# Reshaping a two-helix minibinder against a GCN5 family acetyltransferase

The target was a GCN5 family acetyltransferase from Sulfuricellaceae, and the starting design was a 63-residue minibinder. All structures and binding effects here were computed, not measured.

Target sequence: MAQAVQLRPIQPEDRAFLYHVYGSTRAAEMDLLNLDDTQKQAFLTMQFNAQHQYYSSQFPHAHFEILELNNEAIGRLYTDRHQHEIHIIDITLLPEFRGQGIGSALLQKLLDEAASTDKCVSIHVEQLNPAMRLYKRLGFRLVQDGGIYMQMEWCPPYSRS

Starting design: NRIKKAIKVLKKWYKQYKSYFKALEPRFEGAPEETKKEREEFKEEVLGQIEELIEKLEEELKQ

Computed backbone of the complex, before any changes:
């Protein structure tokens, strides 16, 4: 069972791992560019730094966490919690850990937390992202088509009074 | 075909990163001039890197 996944805050020492995670999300697209390794690394480094700066500056109170399985870093989970909402900034597993129910179990834990605290869960998903099917299956619905990114939301069933 | 797909990807990335910098603009309105300069230089580097690849690929498409 994928129930052994643990979360811990990012640390400065995790930067290389986070760069690797970022590169894994761009691998297919980078192949289209037909760049040599030096060009790839320069490009990915600059783009990763820009994303990293954006996340930390735009979401100064977010939880930026490493996903671990058996003491091995396997991905990242970035969330921003508000009075009525848990916003998923980013949820990414390395390719070798996808398709095993890990992402589904992690999302379900967030939905359970949101339900227990009377919050909705939100995420912006790239258009045509395969994970869209998973979000819909978990009960997320489309609330705004933003062109490149789709805004999706899950809200708990009526709260009991 | 491949070059056209690559240009489409790069234009998507350009738009995404441009929106990142735009979203952060209010946070720097009152910042020191040196900070604004550093931010603008970083923005130009990130967006310029993408633009250079787009221009290179568009030129290849004409050949």

Both binder helices lay against a mostly helical target surface. The first ran from target L32 and L33, past E29, to Y54, S57 and Q58. The second covered target F43, M46 and A50. Each step applied a set of swaps to the incumbent, the best design so far.

## 1. R2K and Y20R

Binder R2 rested on target L32, and Y20 on target Q51 and Y54. The variant was predicted to outperform the starting design and became the incumbent.

In a shifted pose, K2 only grazed the target, while R20 hydrogen-bonded to target Y55 and the I89 backbone. Arginine's reach may have helped, though neither swap was tested alone.

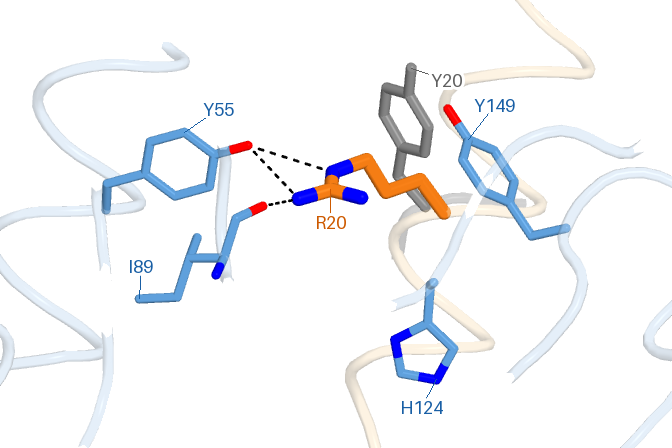
Y20R near target Y55, I89, H124 and Y149, with the old side chain gray, the new one orange and target residues blue. Each close-up shows one of several predicted models, with close polar atoms joined by dashes; the discussion ignores those that don't recur across predictions.

## 2. K5R and W13Y

Binder K5 touched target L32, while W13 lay against target R26, E29, M30 and F43 and hydrogen-bonded to Q47. Modeling suggested a large loss of affinity, so the incumbent stayed.

R5 kept L32, and Y13 bonded to E29 instead of Q47. The pose moved and binder V9 lost target L32 and L33, which may have mattered more than either local change.

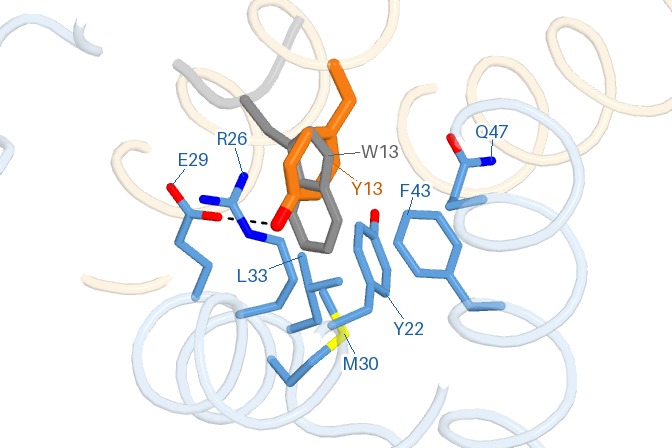
W13Y among target residues including R26, E29, M30 and F43.

## 3. Y17N and R39Q

Binder Y17 hydrogen-bonded to target Y22 and Q51, and R39 engaged target Y54 and Q58. Incorporating both swaps was predicted to boost affinity, and they were carried forward.

N17 now bonded to target Q47 and Q39 to target Q53, while binder K12 regained a salt bridge with target E29. The shorter amides plausibly let the helices settle differently against these polar residues.

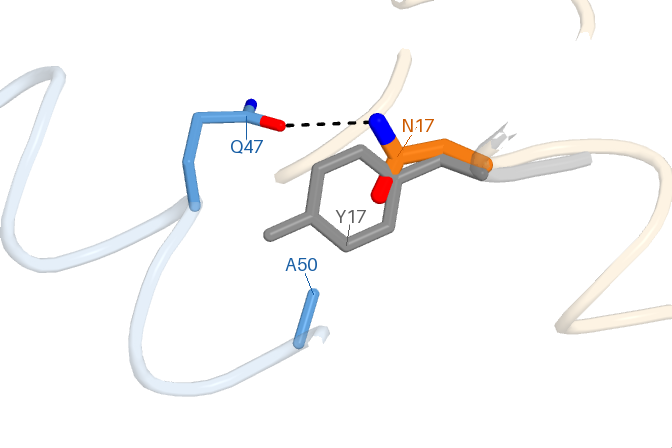
Y17N beside target Q47 and A50.

## 4. Q16D, F21T and I50M

Binder Q16 hydrogen-bonded to target Y149, F21 brushed target A50 and Q53, and I50 sat against target F43 and Q47. The modeled interaction was severely undermined, and the swaps were dropped.

No reliable placement emerged, leaving no contacts to interpret. Aspartate might have been too short for Y149 or repelled by nearby target E126.

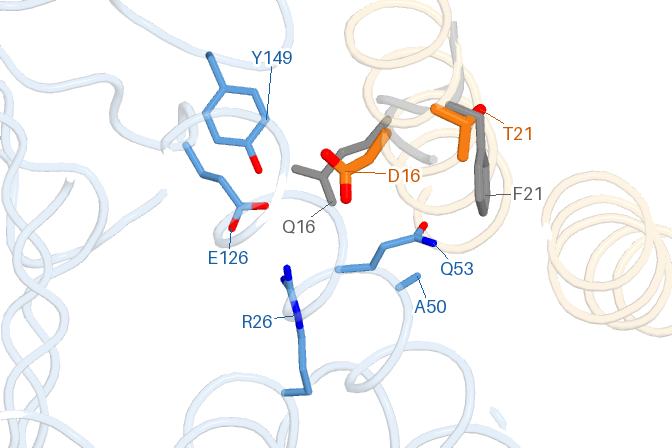
Q16D and F21T overlaid on the earlier pose, near target R26, A50, Q53, E126 and Y149.

## 5. K8A and R27I

Binder K8 had no consistent target partner, while R27 hydrogen-bonded to the backbone of target S57 and Q58. The pair was computed to be roughly affinity-neutral and was not adopted.

A8 stayed clear, and I27 leaned on S57. The lost hydrogen bonds were apparently dispensable, perhaps because water competes well at the interface's edge.

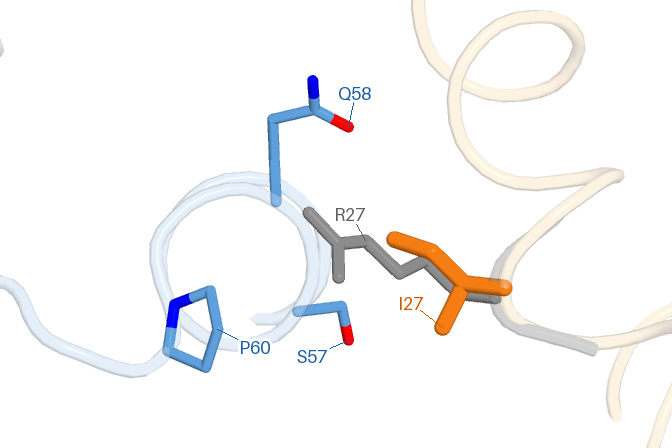
R27I beside target S57, Q58 and P60.

## 6. F42W and E45R

Binder F42 covered target M46, N49, A50 and Q53, and E45 also touched M46. The variant's predicted binding fell below the incumbent's, and it was set aside.

W42 met A50, Q53 and Y54, R45 merely skimmed A50, and both left M46. The larger ring may have forced the accompanying shift in pose.

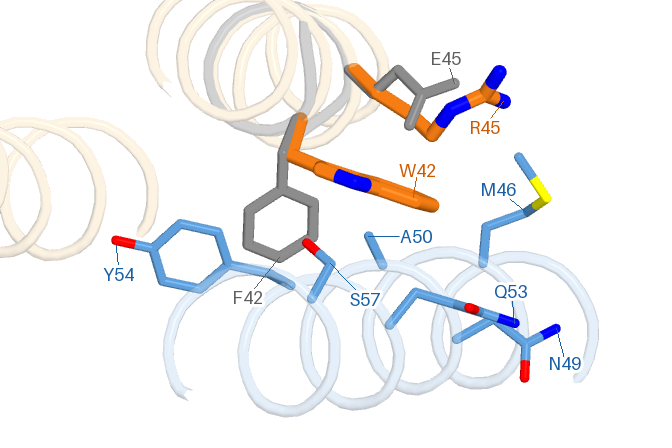
F42W and E45R near target M46, N49, A50, Q53 and Y54.

## 7. P32S and E52D

Neither binder P32, in the loop, nor E52, on the second helix, steadily contacted the target. Modeling suggested the binder retained about the same affinity, and the incumbent stood.

The replacements also stayed off the interface, which probably explains the tolerance.

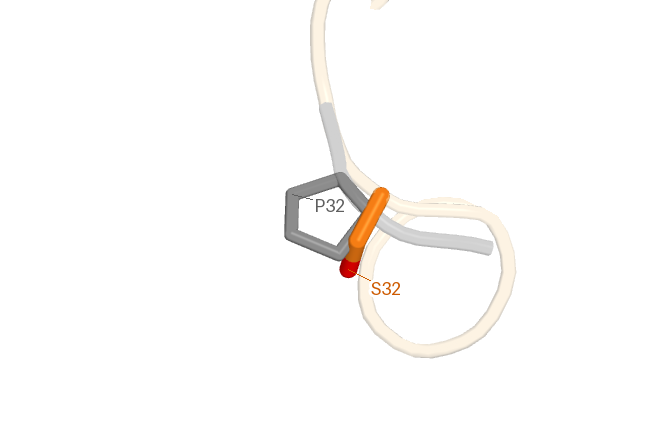
P32S, with no target residue close enough to draw.

## 8. K5I, A6F and K12M

Binder K5 and A6 touched target L32, while K12 paired with target E29 and lay along I148. These swaps were expected to reduce affinity sharply and were discarded.

I5 left L32, F6 spread over target E29, L32 and L33, and M12 kept I148 without the salt bridge. Binder V9, L10 and W13 each lost contacts, so both lost charge and crowding by F6 were plausible causes.

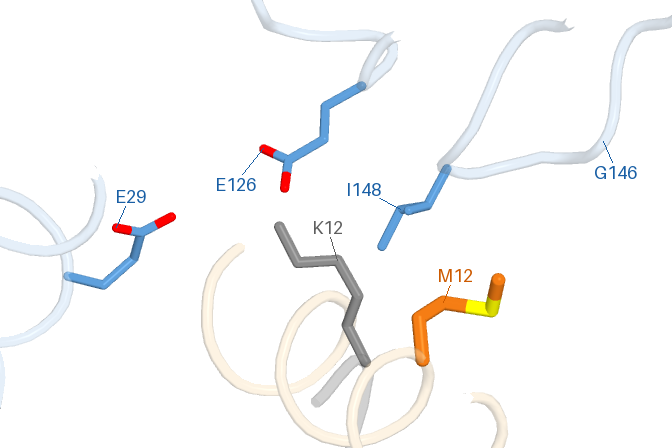
K12M near target E29, E126, G146 and I148.

## 9. K2Y, W13A and Q39F

Binder K2 touched target L32, W13 covered target R26, E29, M30 and F43, and Q39 bonded to target Q53. The predicted interaction was greatly weakened, so nothing was kept.

The binder took a different pose, with Y2 free, A13 at target N34 and F39 on target F43 and M46. Removing the large ring likely cost it an anchor.

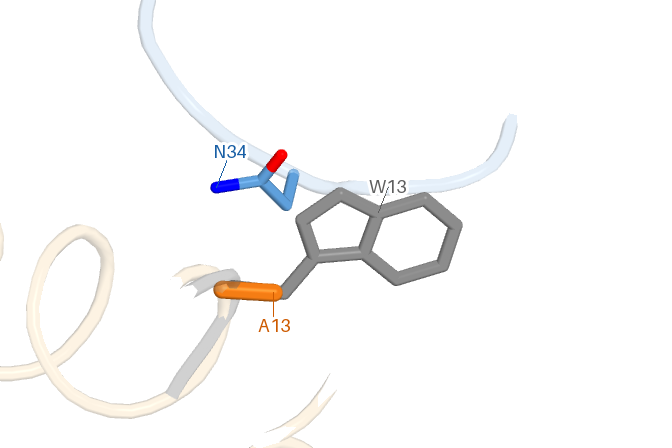
W13A beside target N34.

## 10. L10R and Q39K

Binder L10 nestled against target L33, and Q39 bonded to target Q53. In the model, this was a strongly affinity-reducing change, and it was rejected.

The binder could not be placed with confidence. Putting a charge against a hydrophobic patch was a reasonable suspect, though Q39K could have contributed.

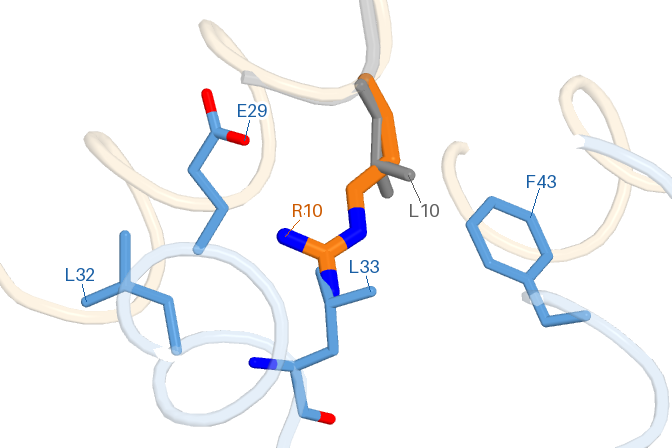
L10R overlaid on the earlier pose, near target E29, L32, L33 and F43.

## 11. L24Q and F42I

Binder L24 lay across target Q53, Y54, S57 and Q58, while F42 covered target M46, N49, A50 and Q53. The variant was predicted to bind far less well than the incumbent, which remained.

Q24 made only glancing contacts, I42 reached just Q53 and Y54, and the pose slid. Both swaps probably thinned the nonpolar cover over this target helix.

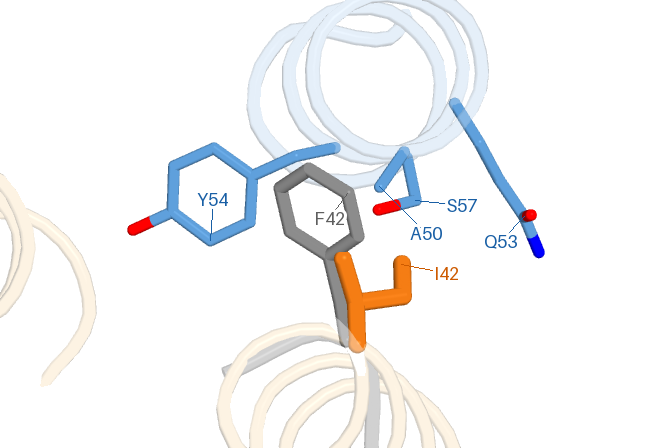
F42I near target A50, Q53, Y54 and S57.

## 12. K5R, A6G and W13Y

Binder K5 and A6 touched target L32, and W13 lay against target R26, E29, M30 and F43. Modeling suggested the binder gained affinity, making this variant the incumbent.

R5 held L32, G6 scarcely met the target, and Y13 hydrogen-bonded to E29 while contacting F43 and Q47. Binder V9 gained target L33, and L10 gained F43. K5R and W13Y had fared badly in step 2, so context evidently mattered: glycine may have allowed a closer approach, or step 3's swaps may have suited tyrosine.

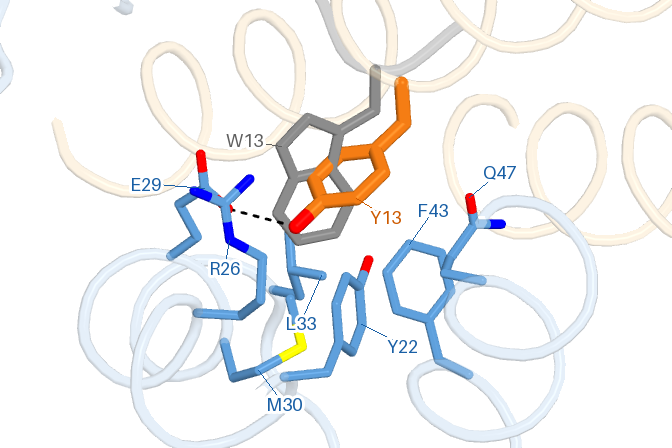
W13Y among target residues including E29, F43 and Q47.

## 13. F21Q and R27F

Binder F21 grazed target Q53, and R27 bonded to the target's S57 and Q58 backbone. Incorporating the pair was predicted to lower affinity, so it was dropped.

Q21 still grazed Q53 and F27 rested on S57, but binder L24 lost target Y54, S57 and Q58. Since R27I had been tolerated, that disturbance or the loss of F21 seemed likelier causes than the missing hydrogen bonds.

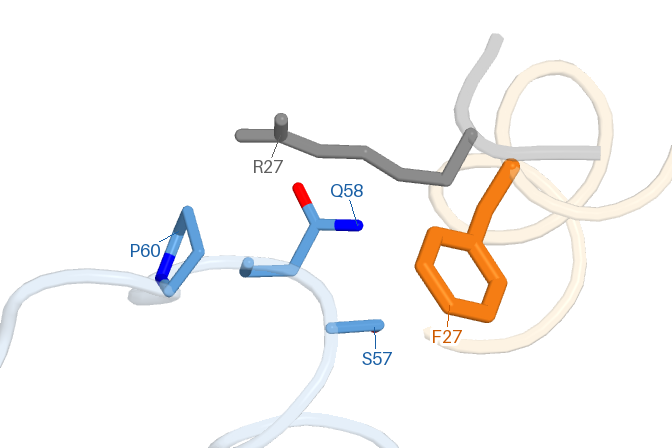
R27F beside target S57, Q58 and P60.

## 14. L10M, V46E and Q49L

Binder L10 touched target L33 and F43, V46 touched target M46 and A50, and Q49 touched target F43 and M46. The computed interaction was badly undermined, and the incumbent held.

M10 kept its partners, L49 retained only F43, and E46 traded A50 for a hydrogen bond to target Q47. That bond may not have repaid the cost of burying a carboxylate.

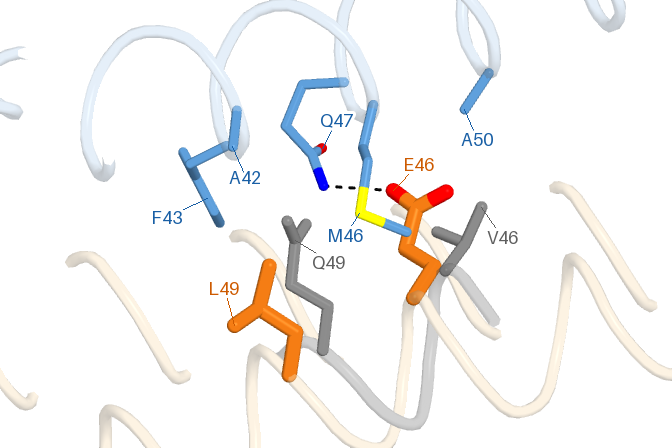
V46E and Q49L near target A42, F43, M46, Q47 and A50.

## 15. R27I, E45K and E55K

Binder R27 bonded to the target's S57 and Q58 backbone, E45 touched target M46, and E55 had no regular partner. The set was predicted to be about affinity-neutral and was not retained.

I27 met S57, K45 brushed M46, and K55 stayed free, suggesting forgiving peripheral positions. Binder L24 lost S57 and Q58 without evident cost.

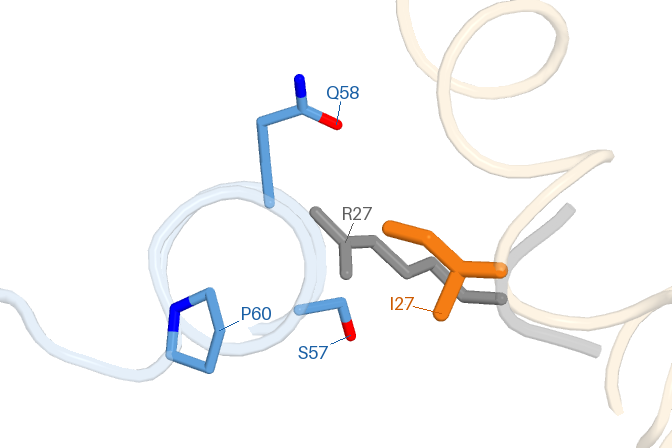
R27I near target S57, Q58 and P60.

## 16. Y13Q, N17Y and L57I

Binder Y13 engaged target E29, F43 and Q47, N17 bonded to target Q47, and L57 touched target L33. The variant's modeled binding fell far short of the incumbent's, and it was discarded.

Q13 bonded to Q47 and kept F43 but lost E29, Y17 reached target Y22, and I57 loosened from L33. A ring at binder position 17 apparently could not offset the other changes.

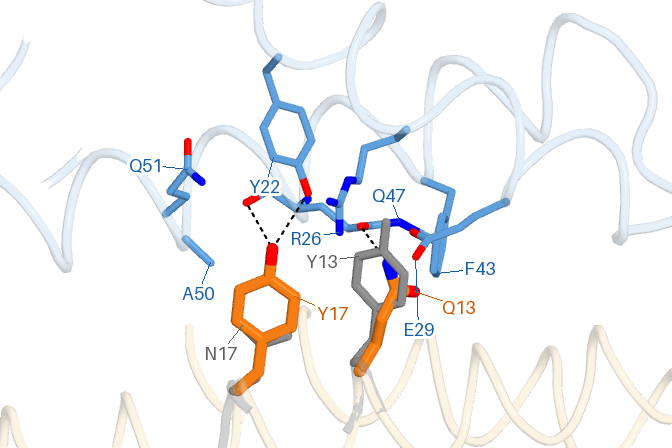
Y13Q and N17Y near target Y22, E29, F43, Q47 and A50.

## 17. Y13W, R20Y and Q39R

These swaps restored starting residues. Binder Y13 bonded to target E29, R20 now lay on target Y54, and Q39 bonded to target Q53. Modeling suggested a steep loss of affinity, so the incumbent stayed.

W13 packed broadly without the E29 hydrogen bond, Y20 touched target Q51 and Y54, and R39 kept Q53. Binder K12 lost its salt bridge to target E126, but the contacts did not fully explain so large a drop.

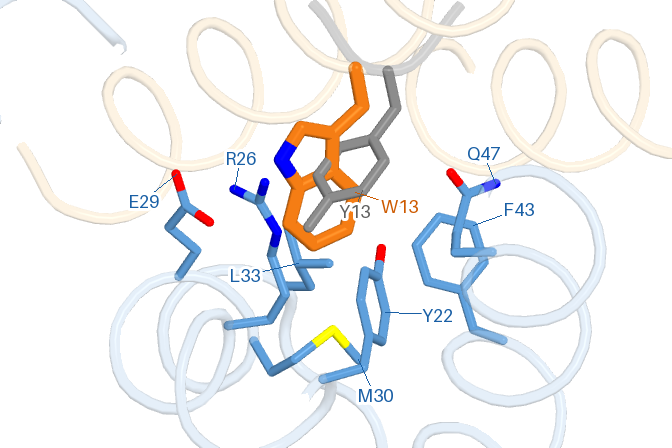
Y13W among target residues including R26, E29, M30, L33 and F43.

## 18. Y13E and R27M

Binder Y13 engaged target E29, F43 and Q47, while R27 bonded to the target's S57 and Q58 backbone. Incorporating both was expected to reduce affinity, and neither was kept.

E13 formed a salt bridge with target R26, and M27 touched S57. The new charge pair seemingly fell short of replacing tyrosine's packing and hydrogen bond.

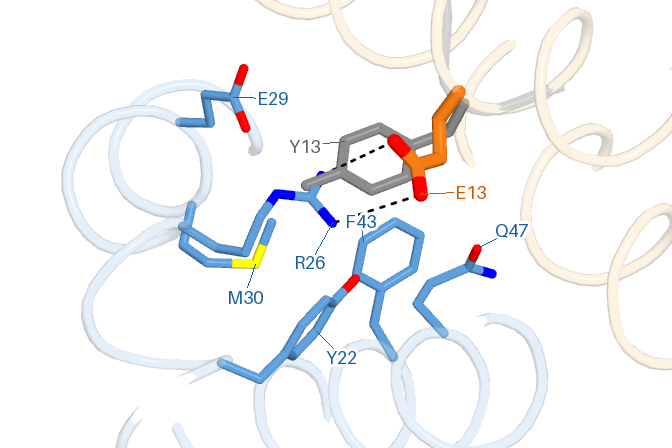
Y13E near target R26, E29, F43 and Q47.

## 19. F42I and L53F

Binder F42 covered target N49, A50 and Q53, and L53 sat against target L35 and F43. The predicted interaction was heavily weakened, and the swaps were rejected.

F53 kept its partners, but I42 touched only target Y54, and binder L24 lost target Q53, S57 and Q58. As in step 11, isoleucine appeared a poor substitute for the flat ring, although it was never tested alone.

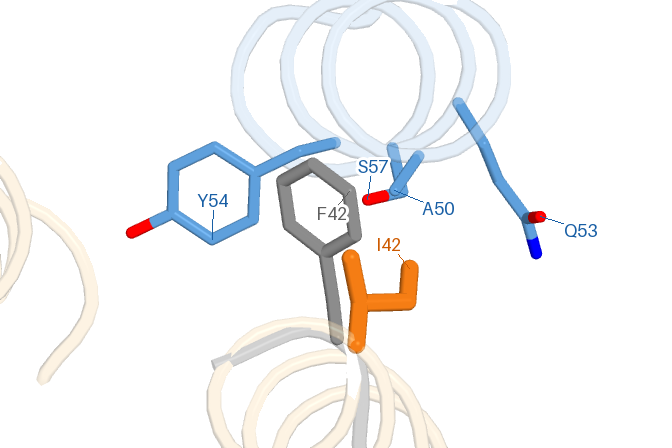
F42I beside target A50, Q53, Y54 and S57.

## The best design

The step 12 variant finished best, carrying R2K, K5R, A6G, W13Y, Y17N, Y20R and R39Q. It was predicted to bind far better than the start, with a confidently modeled interface.

Final design: NKIKRGIKVLKKYYKQNKSRFKALEPRFEGAPEETKKEQEEFKEEVLGQIEELIEKLEEELKQ

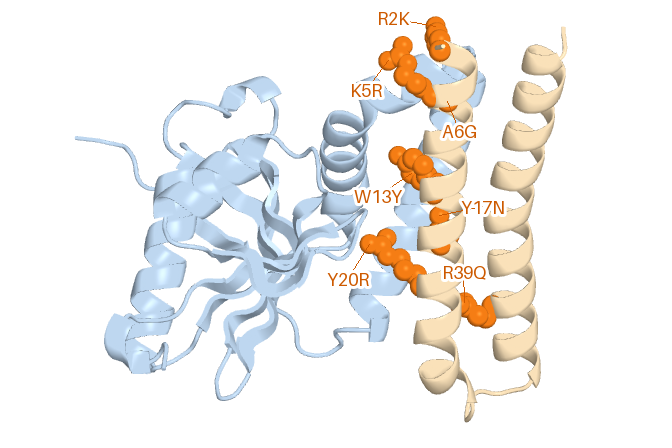
The final complex, with the target pale blue, the binder pale orange and side chains that differ from the start as orange spheres.

## What this target wants

Because swaps came in groups, these preferences were inferences. The predictions favored nonpolar binder residues V9, L10, L53 and L57 over the patch formed by target L33, L35 and F43, with a tiny residue at binder position 6. Along the target helix from M46 to Q58, they favored binder L24, F42 and V46.

Binder position 13 did best with an aromatic ring, ultimately a tyrosine that bonded to target E29. The favored polar contacts placed binder K12 near target E29 and E126, and binder amides Q16, N17 and Q39 at target Y149, Q47 and Q53. Binder R20 lay along target Y54.

Binder positions 8, 32, 45, 52 and 55 tolerated the changes seen in the neutral steps, and position 27 accepted isoleucine. The predictions argued against charges at binder positions 10 and 46, bulk at 6, losing the ring at 13, and replacing K12, L24 or F42.